# A small binder on the sheet edge of a Meloidogyne galectin

The surface we are looking at is the edge of a beta sheet, together with a largely hydrophobic patch beside it, on a galectin from Meloidogyne. A 66-residue minibinder covers it with a strand and a helix.

Target sequence: MKNCFKPFVDFRKLGFGRGFAPTKRIIIFGTPLAKPESFSINIGALGKLLVNADVLFHFSPRFDEKQVILNSWITGRGWEREERSGDFPFKVGEPFVLEFIATEDSIDVNVNNKFFVNFARYDLKYVSQMVIEGGIQVSSVILCKWKGM

Starting binder: MINNFIEKLLKKLKKFFEEVLKNGKKDYKKEIKRLVKEILEEFSDIEALIVIFPDGDKSKFEFIKN

Predicted structure:
Amino acid sequence: MKNCFKPFVDFRKLGFGRGFAPTKRIIIFGTPLAKPESFSINIGALGKLLVNADVLFHFSPRFDEKQVILNSWITGRGWEREERSGDFPFKVGEPFVLEFIATEDSIDVNVNNKFFVNFARYDLKYVSQMVIEGGIQVSSVILCKWKGM
Amino acid sequence: MINNFIEKLLKKLKKFFEEVLKNGKKDYKKEIKRLVKEILEEFSDIEALIVIFPDGDKSKFEFIKN
């Protein structure tokens, strides 16, 4: 048996389409494990993330530091400058709702229906996958697109 | 308005997932499809809603349209 659950979200195979732009949002229902250390969510280009495909959006709660790390990993350059939150909204063993909302050139992040952080570094028109790893139990992932007003 | 929609959706889905996980229902996918259809009928602003379930070593993906 494998020791961790690693949900893989392929935007094209699911019919969600290439890119993450308005009016798209992603909703993750998860629970940090008992000794999670950290978990991460990587949204990136086609290929093997952190090897030969860019991770334009990296979101990683670090329970030992009680900080959320935001960054990008670019092929040929590696990790860029970390952006760190001052608040830590995740609790071990407590279910959460994490929401990524695409804007024109950034991602708004809500945790438990409360704004958490905005990440504005790269547009995400060429991303095609999301990978979740680490000390998290994922109950469901919802991909949502609406008509707009 | 968008937050109110998401809150209603999350409440319905949270209640459903709690029931499914507690009772171990075999036909939870059929019930999820019905719930999603009800949500799409109630919230006409949604163009697409895709729900992904863990299933052993793989997530199972369902694309639901009107």

The binder's first strand pairs with the target's edge strand, from V141 to K145, while its first helix lies across target I27, F29 and V97. All the structures here, and all the changes in binding, come from computation and not from measurement. We compare each mutant with the reference, meaning the best design up to that point.

## The paired strand and its approach loop

We begin with I46N+I50D. Binder I46, in the loop before the strand, only grazes target C144 through K147. Binder I50 rests against target L14, F16 and L143 and shares backbone hydrogen bonding with L143. The mutant underperforms in silico, and no reliable pose emerges. A carboxylate among those greasy side chains is probably costly, although I46N may contribute.

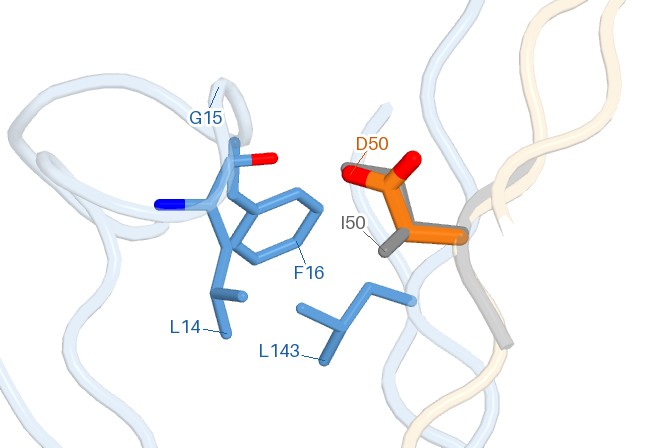
Binder edit I50D beside target L14, G15, F16 and L143, with the old side chain gray, the new one orange and the target's residues blue. The close-ups each come from a single predicted structure, whose polar contacts are dashed; the text follows the consensus of the predictions, so the two can differ.

## Along the helix

Next comes I6A+S44A. In the binder, helix residue I6 leans on target R25, and loop residue S44 just reaches target K147. Predicted affinity is about the same, so the reference stays. A6 only brushes target R25 and E99, while A44 makes a backbone hydrogen bond to K147. Bulk at position 6 seems dispensable, unless gains elsewhere mask its loss.

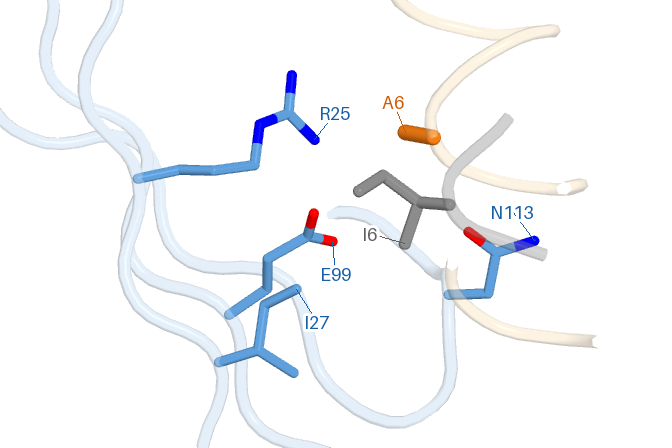
Binder edit I6A with target R25, I27, E99 and N113.

I6L+F63M revisits that isoleucine against target R25 and also replaces binder F63, which has no lasting contact with the target. This mutant ranks level with the reference and is set aside. L6 lies against target R25 and E99, and M63 skims G15. Position 6 again looks permissive, perhaps because it faces a polar rim.

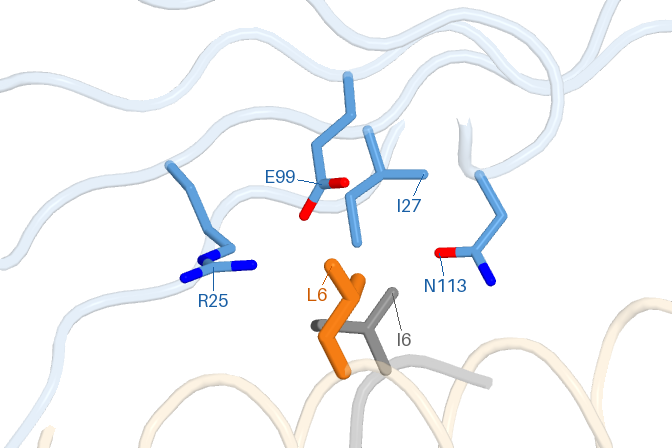
Binder edit I6L with target R25, I27, E99 and N113.

E7K+F17Y makes two edits in the helix, where binder E7 is in faint contact with target N113 and binder F17 sits on target S140. The modelled interface improves greatly, and this becomes the reference. K7 now settles against N113. Y17 lies across target F29, S139 and S140 and hydrogen-bonds to S140. Binder K14 and E18 also gain contact with target F96 and P95, respectively, though binder I52 loses its backbone hydrogen bond to S140.

Tyrosine plausibly suits this boundary, offering a ring to the phenylalanine and a hydroxyl to the serine. Because the edits arrive together, we cannot divide the credit.

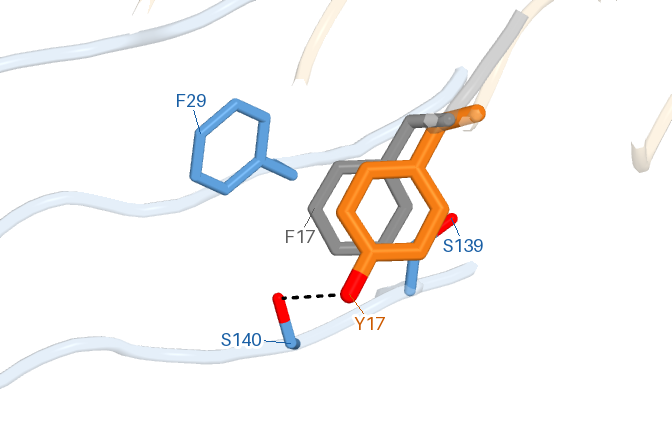
Binder edit F17Y with target F29, S139 and S140.

## The strand's side chains

In I50T+K60T, the binder gives up the isoleucine that meets target L14, F16 and L143, plus a second-strand lysine that grazes L14 and G15. The predicted ranking hardly moves, and the reference stands. T50 keeps the backbone pairing with L143 but loses the side-chain packing, and T60 makes no persistent contact. Position 50 can evidently spare that packing. Threonine, unlike the earlier aspartate, is uncharged and beta-branched, which may preserve the strand.

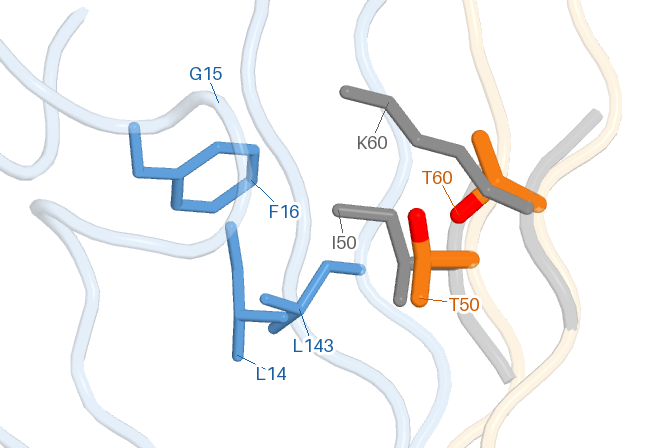
Binder edits I50T+K60T with target L14, G15, F16 and L143.

## The charged rim and the loop

N3E+K65F alters charge near both ends of the binder. N3 hydrogen-bonds to target R25, and K65 sits near the like charge of target K147. Predicted affinity falls. Yet E3 forms a salt bridge with R25, and F65 rests on K147 with the repulsion gone. These attractive-looking contacts do not explain the result.

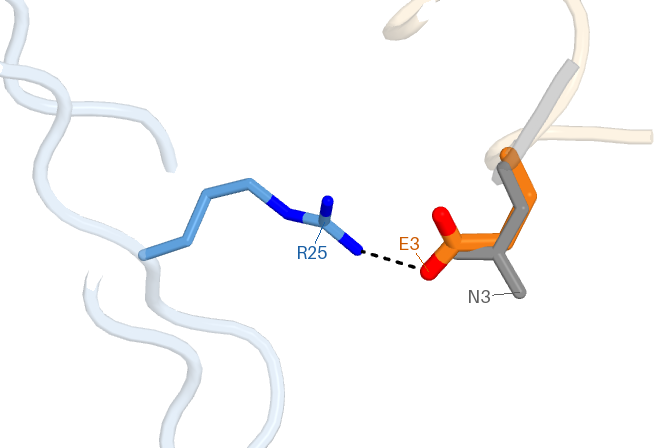
Binder edit N3E with target R25.

Now consider D45W+I46E in the binder's loop. D45 pairs its backbone with target K147, and I46, in the current reference, lies against target W146. The mutant scores far below the reference in silico and has no dependable pose. A bulky ring at 45 might disturb the approach to the strand, or a charge at 46 might spoil hydrophobic contact.

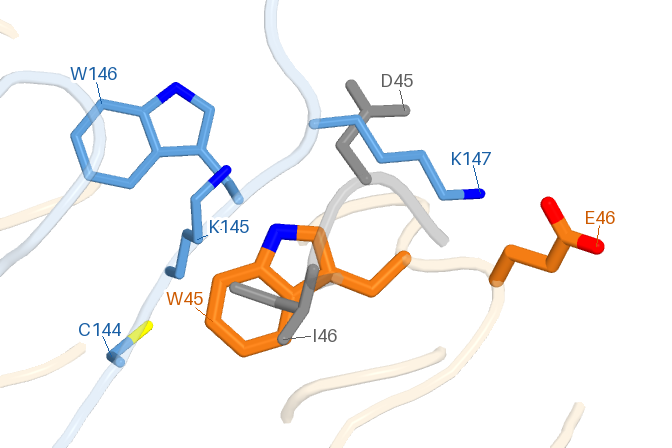
Binder edits D45W+I46E with target C144, K145, W146 and K147.

I46V+V51E trims that same isoleucine on target W146 and replaces binder V51, which rests on target I142. The modelled interface deteriorates sharply. The pose shifts: V46 now meets I142, E51 hydrogen-bonds to target S140, and binder D45 pairs with target K145. The helix loses contacts with target R25, I27 and F96. One reading is that glutamate cannot sit comfortably against I142 and the strand slips, though I46V is not cleared.

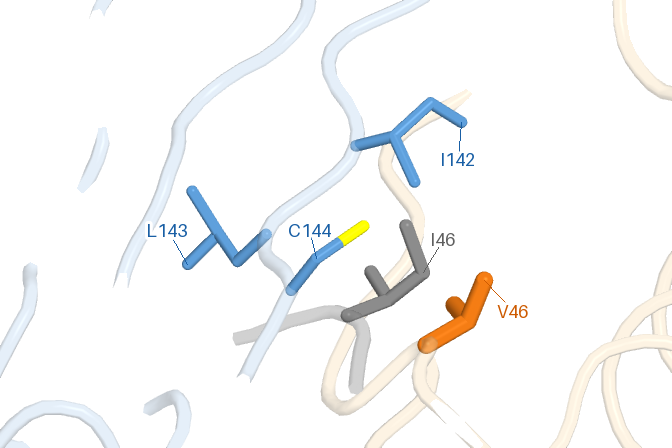
Binder edit I46V with target I142, L143 and C144.

## The helix against the aromatic residues

With I2Y+L13R we return to the helix, where binder I2 touches target W146 and binder L13 touches target F29. This mutant ranks far lower in the predictions. Y2 reaches both R25 and W146, and R13 keeps F29 while hydrogen-bonding to target S139. However, binder N3, L10 and K14 lose their respective contacts with target R25, I27 and F96. The larger side chains may be unseating the helix.

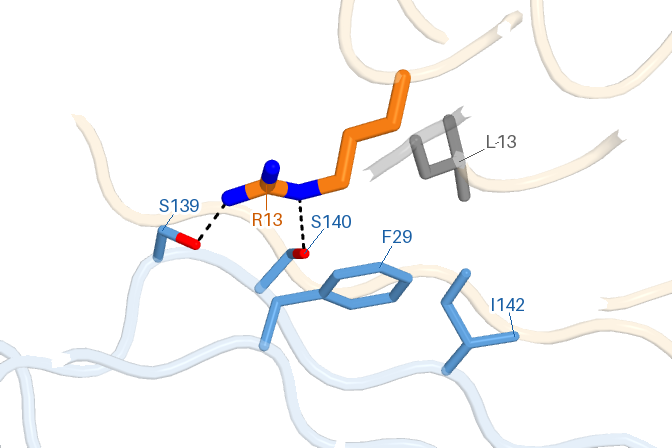
Binder edit L13R with target F29, S139, S140 and I142.

K14L+A48K spans helix and strand. Binder K14 lies over target F29, F96 and V97, and binder A48 pairs its backbone with target K145. In silico, the mutant underperforms. L14 of the binder holds no steady contact, and Y17 loses its hold on target S140. K48 keeps the pairing, touches target G15 and F16, and hydrogen-bonds to the G15 backbone. Lysine may suit position 14 because its long hydrocarbon stem can cover the patch while its charge stays in water.

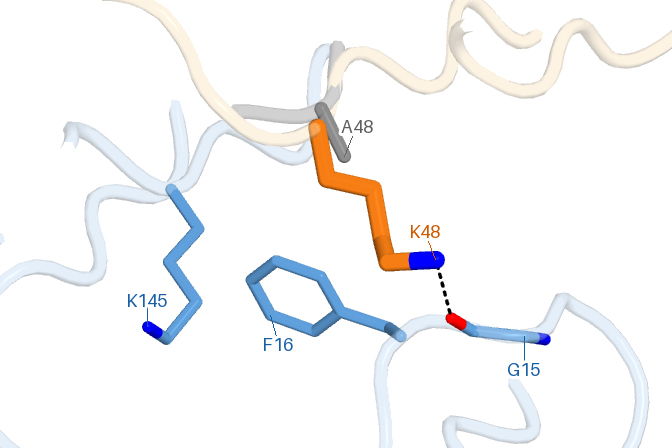
Binder edit A48K with target G15, F16 and K145.

## The hydrophobic cluster under the strand

I46Y+I52M changes the binder's loop isoleucine on target W146 along with I52, which nestles among target F5, P7, V9, L14, V141 and L143 and pairs its backbone with V141. Predicted affinity falls steeply, and the model settles on no trustworthy pose. Methionine is hydrophobic but flexible and unbranched, so shape may matter in this cluster. The tyrosine at 46 could also be responsible.

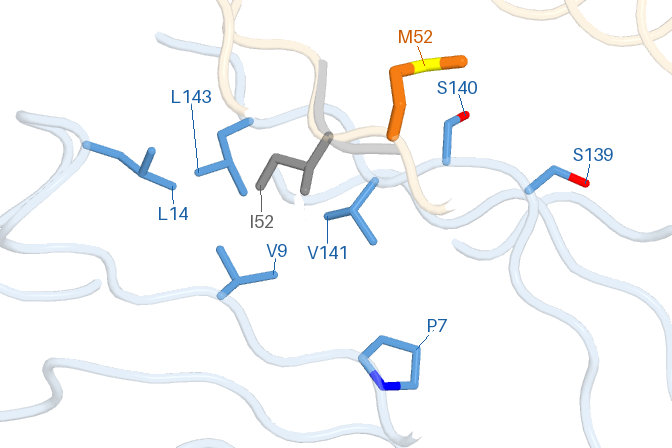
Binder edit I52M with target P7, V9, L14, S139, S140, V141 and L143.

E18M+I52K replaces the same clustered isoleucine, this time alongside binder E18, which contacts target P95. The mutant ranks far lower in silico, again without a credible pose. Lysine would put a charge among nonpolar side chains and, like methionine, lacks isoleucine's branching. Position 52 is the common thread, although neither mutant isolates it.

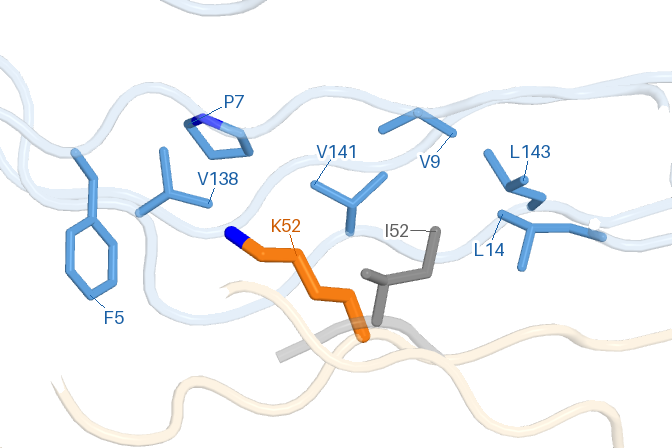
Binder edit I52K with target F5, P7, V9, L14, V138, V141 and L143.

## The loop, the strand and the helix beside them

D45G+F63S shrinks two binder residues near target K147: D45 pairs with its backbone, and F63 now grazes it. The mutant outperforms the reference in silico and takes its place. G45 keeps the pairing, S63 has no regular contact, and binder K7 gains a backbone hydrogen bond to target N113. Glycine may let the loop bend more easily, or removing the phenylalanine may help. The contacts do not decide between them.

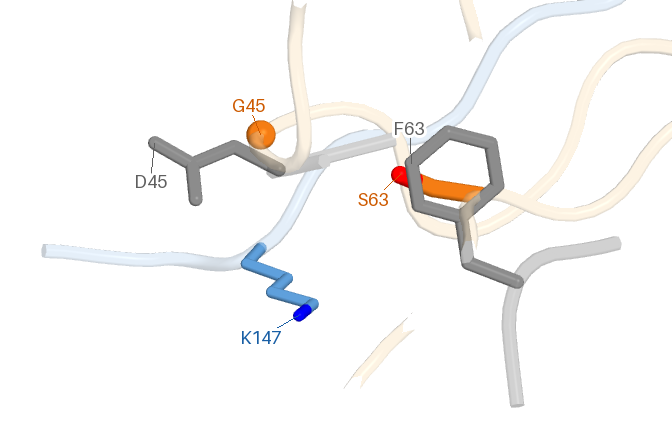
Binder edits D45G+F63S with target K147.

A48K+L49I edits neighbors in the binder's strand, with A48 paired to target K145 and L49 resting on target I142. The modelled interface deteriorates badly. K48 keeps its pairing and again bonds to the backbone of target G15, while I49 touches C144 instead of I142. Binder Y17 picks up target T31 and P95, but K7 loses N113 and K14 loses F96. Both mutants carrying K48 disturb helix contacts, so its extra bond may come at a price.

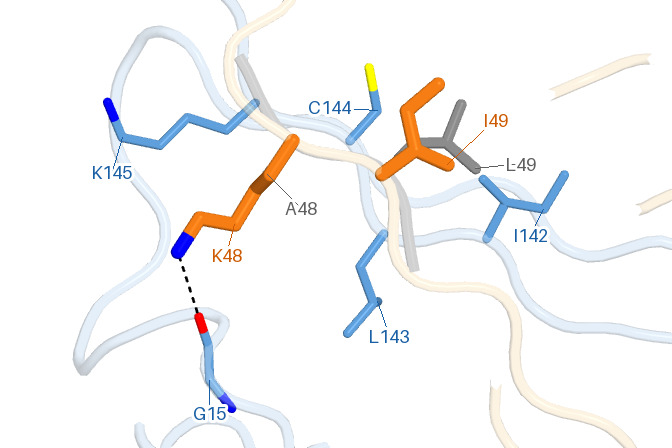
Binder edits A48K+L49I with target G15, I142, L143, C144 and K145.

In K14L+I46M, the binder's lysine over target F29, F96 and V97 changes together with I46, which now sits on target C144. The mutant scores far below the reference in the modelling. The pose moves, with binder L14 covering that patch plus P95, and M46 meeting target W146. Binder Y17 leaves S140 for T31, and A48 loses its pairing with K145. Whether or not leucine reaches the patch, both K14L mutants lose the Y17 bond to S140, suggesting that lysine helps position the helix.

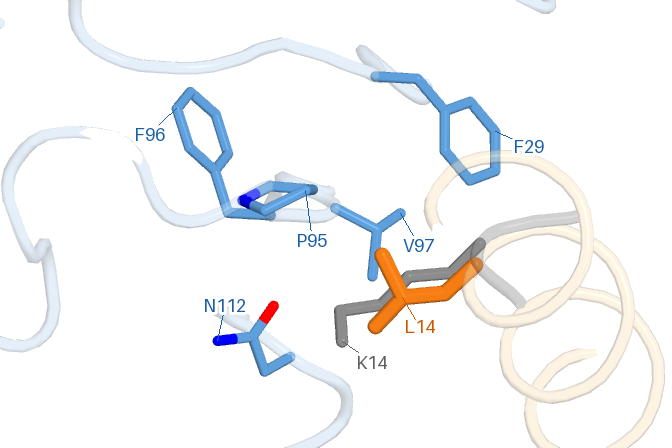
Binder edit K14L with target F29, P95, F96, V97 and N112.

I2Y+G45W brings aromatic rings to binder I2, which touches target W146, and binder G45, which pairs with target K147. Predicted affinity falls a long way. Both rings contact W146 and the pairing survives, but binder I46 loses target C144 and binder P54 loses target F5. Crowding around W146 may displace the strand. Each edit has also appeared in another poorly ranked mutant, though never alone.

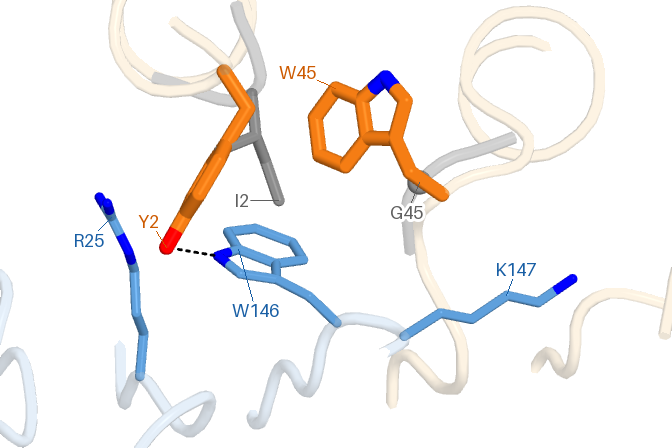
Binder edits I2Y+G45W with target R25, W146 and K147.

## What this surface asks of a binder

The best design carries E7K+F17Y+D45G+F63S. It ranks far higher than the start in silico, and its interface is predicted with confidence.

Final binder: MINNFIKKLLKKLKKFYEEVLKNGKKDYKKEIKRLVKEILEEFSGIEALIVIFPDGDKSKFESIKN

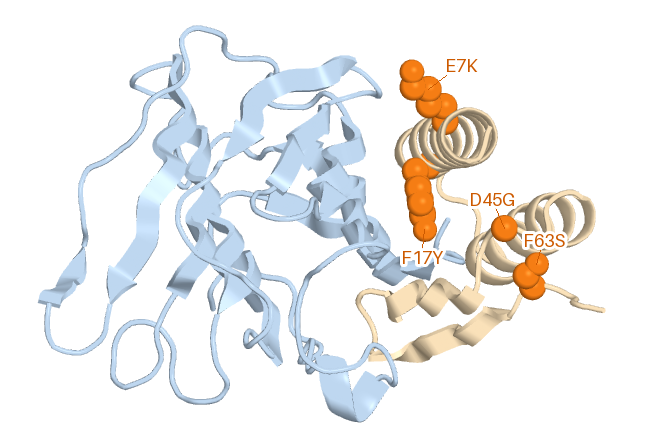
The whole final complex, with the target pale blue, the binder pale orange and the side chains that differ from the start as orange spheres.

The predictions favor a binder strand that keeps its backbone paired with target V141, L143 and K145, entered through a loop that bonds to K147. On the binder, they favor isoleucine at 52 in the hydrophobic cluster, and L49 and V51 against target I142. Position 50 accepts isoleucine or threonine. Glycine at 45, alanine at 48 and isoleucine at 46 are the preferred choices, though every edit at 46 comes with another change.

On the helix, the predictions favor L10 and L13 over the patch around target F29, a long lysine at 14 beside them, and a tyrosine at 17 that bonds to target S140, accompanied by lysine at 7 near target N113. Position 6 is forgiving.

They disfavor charges at binder positions 50 to 52, lysine at 48, arginine at 13, and large rings at 2, 45 or 46, with the caution that all these edits are tested in pairs. Above all, the modelled results argue against buying a new local contact at the cost of how the helix and strand sit together on the target.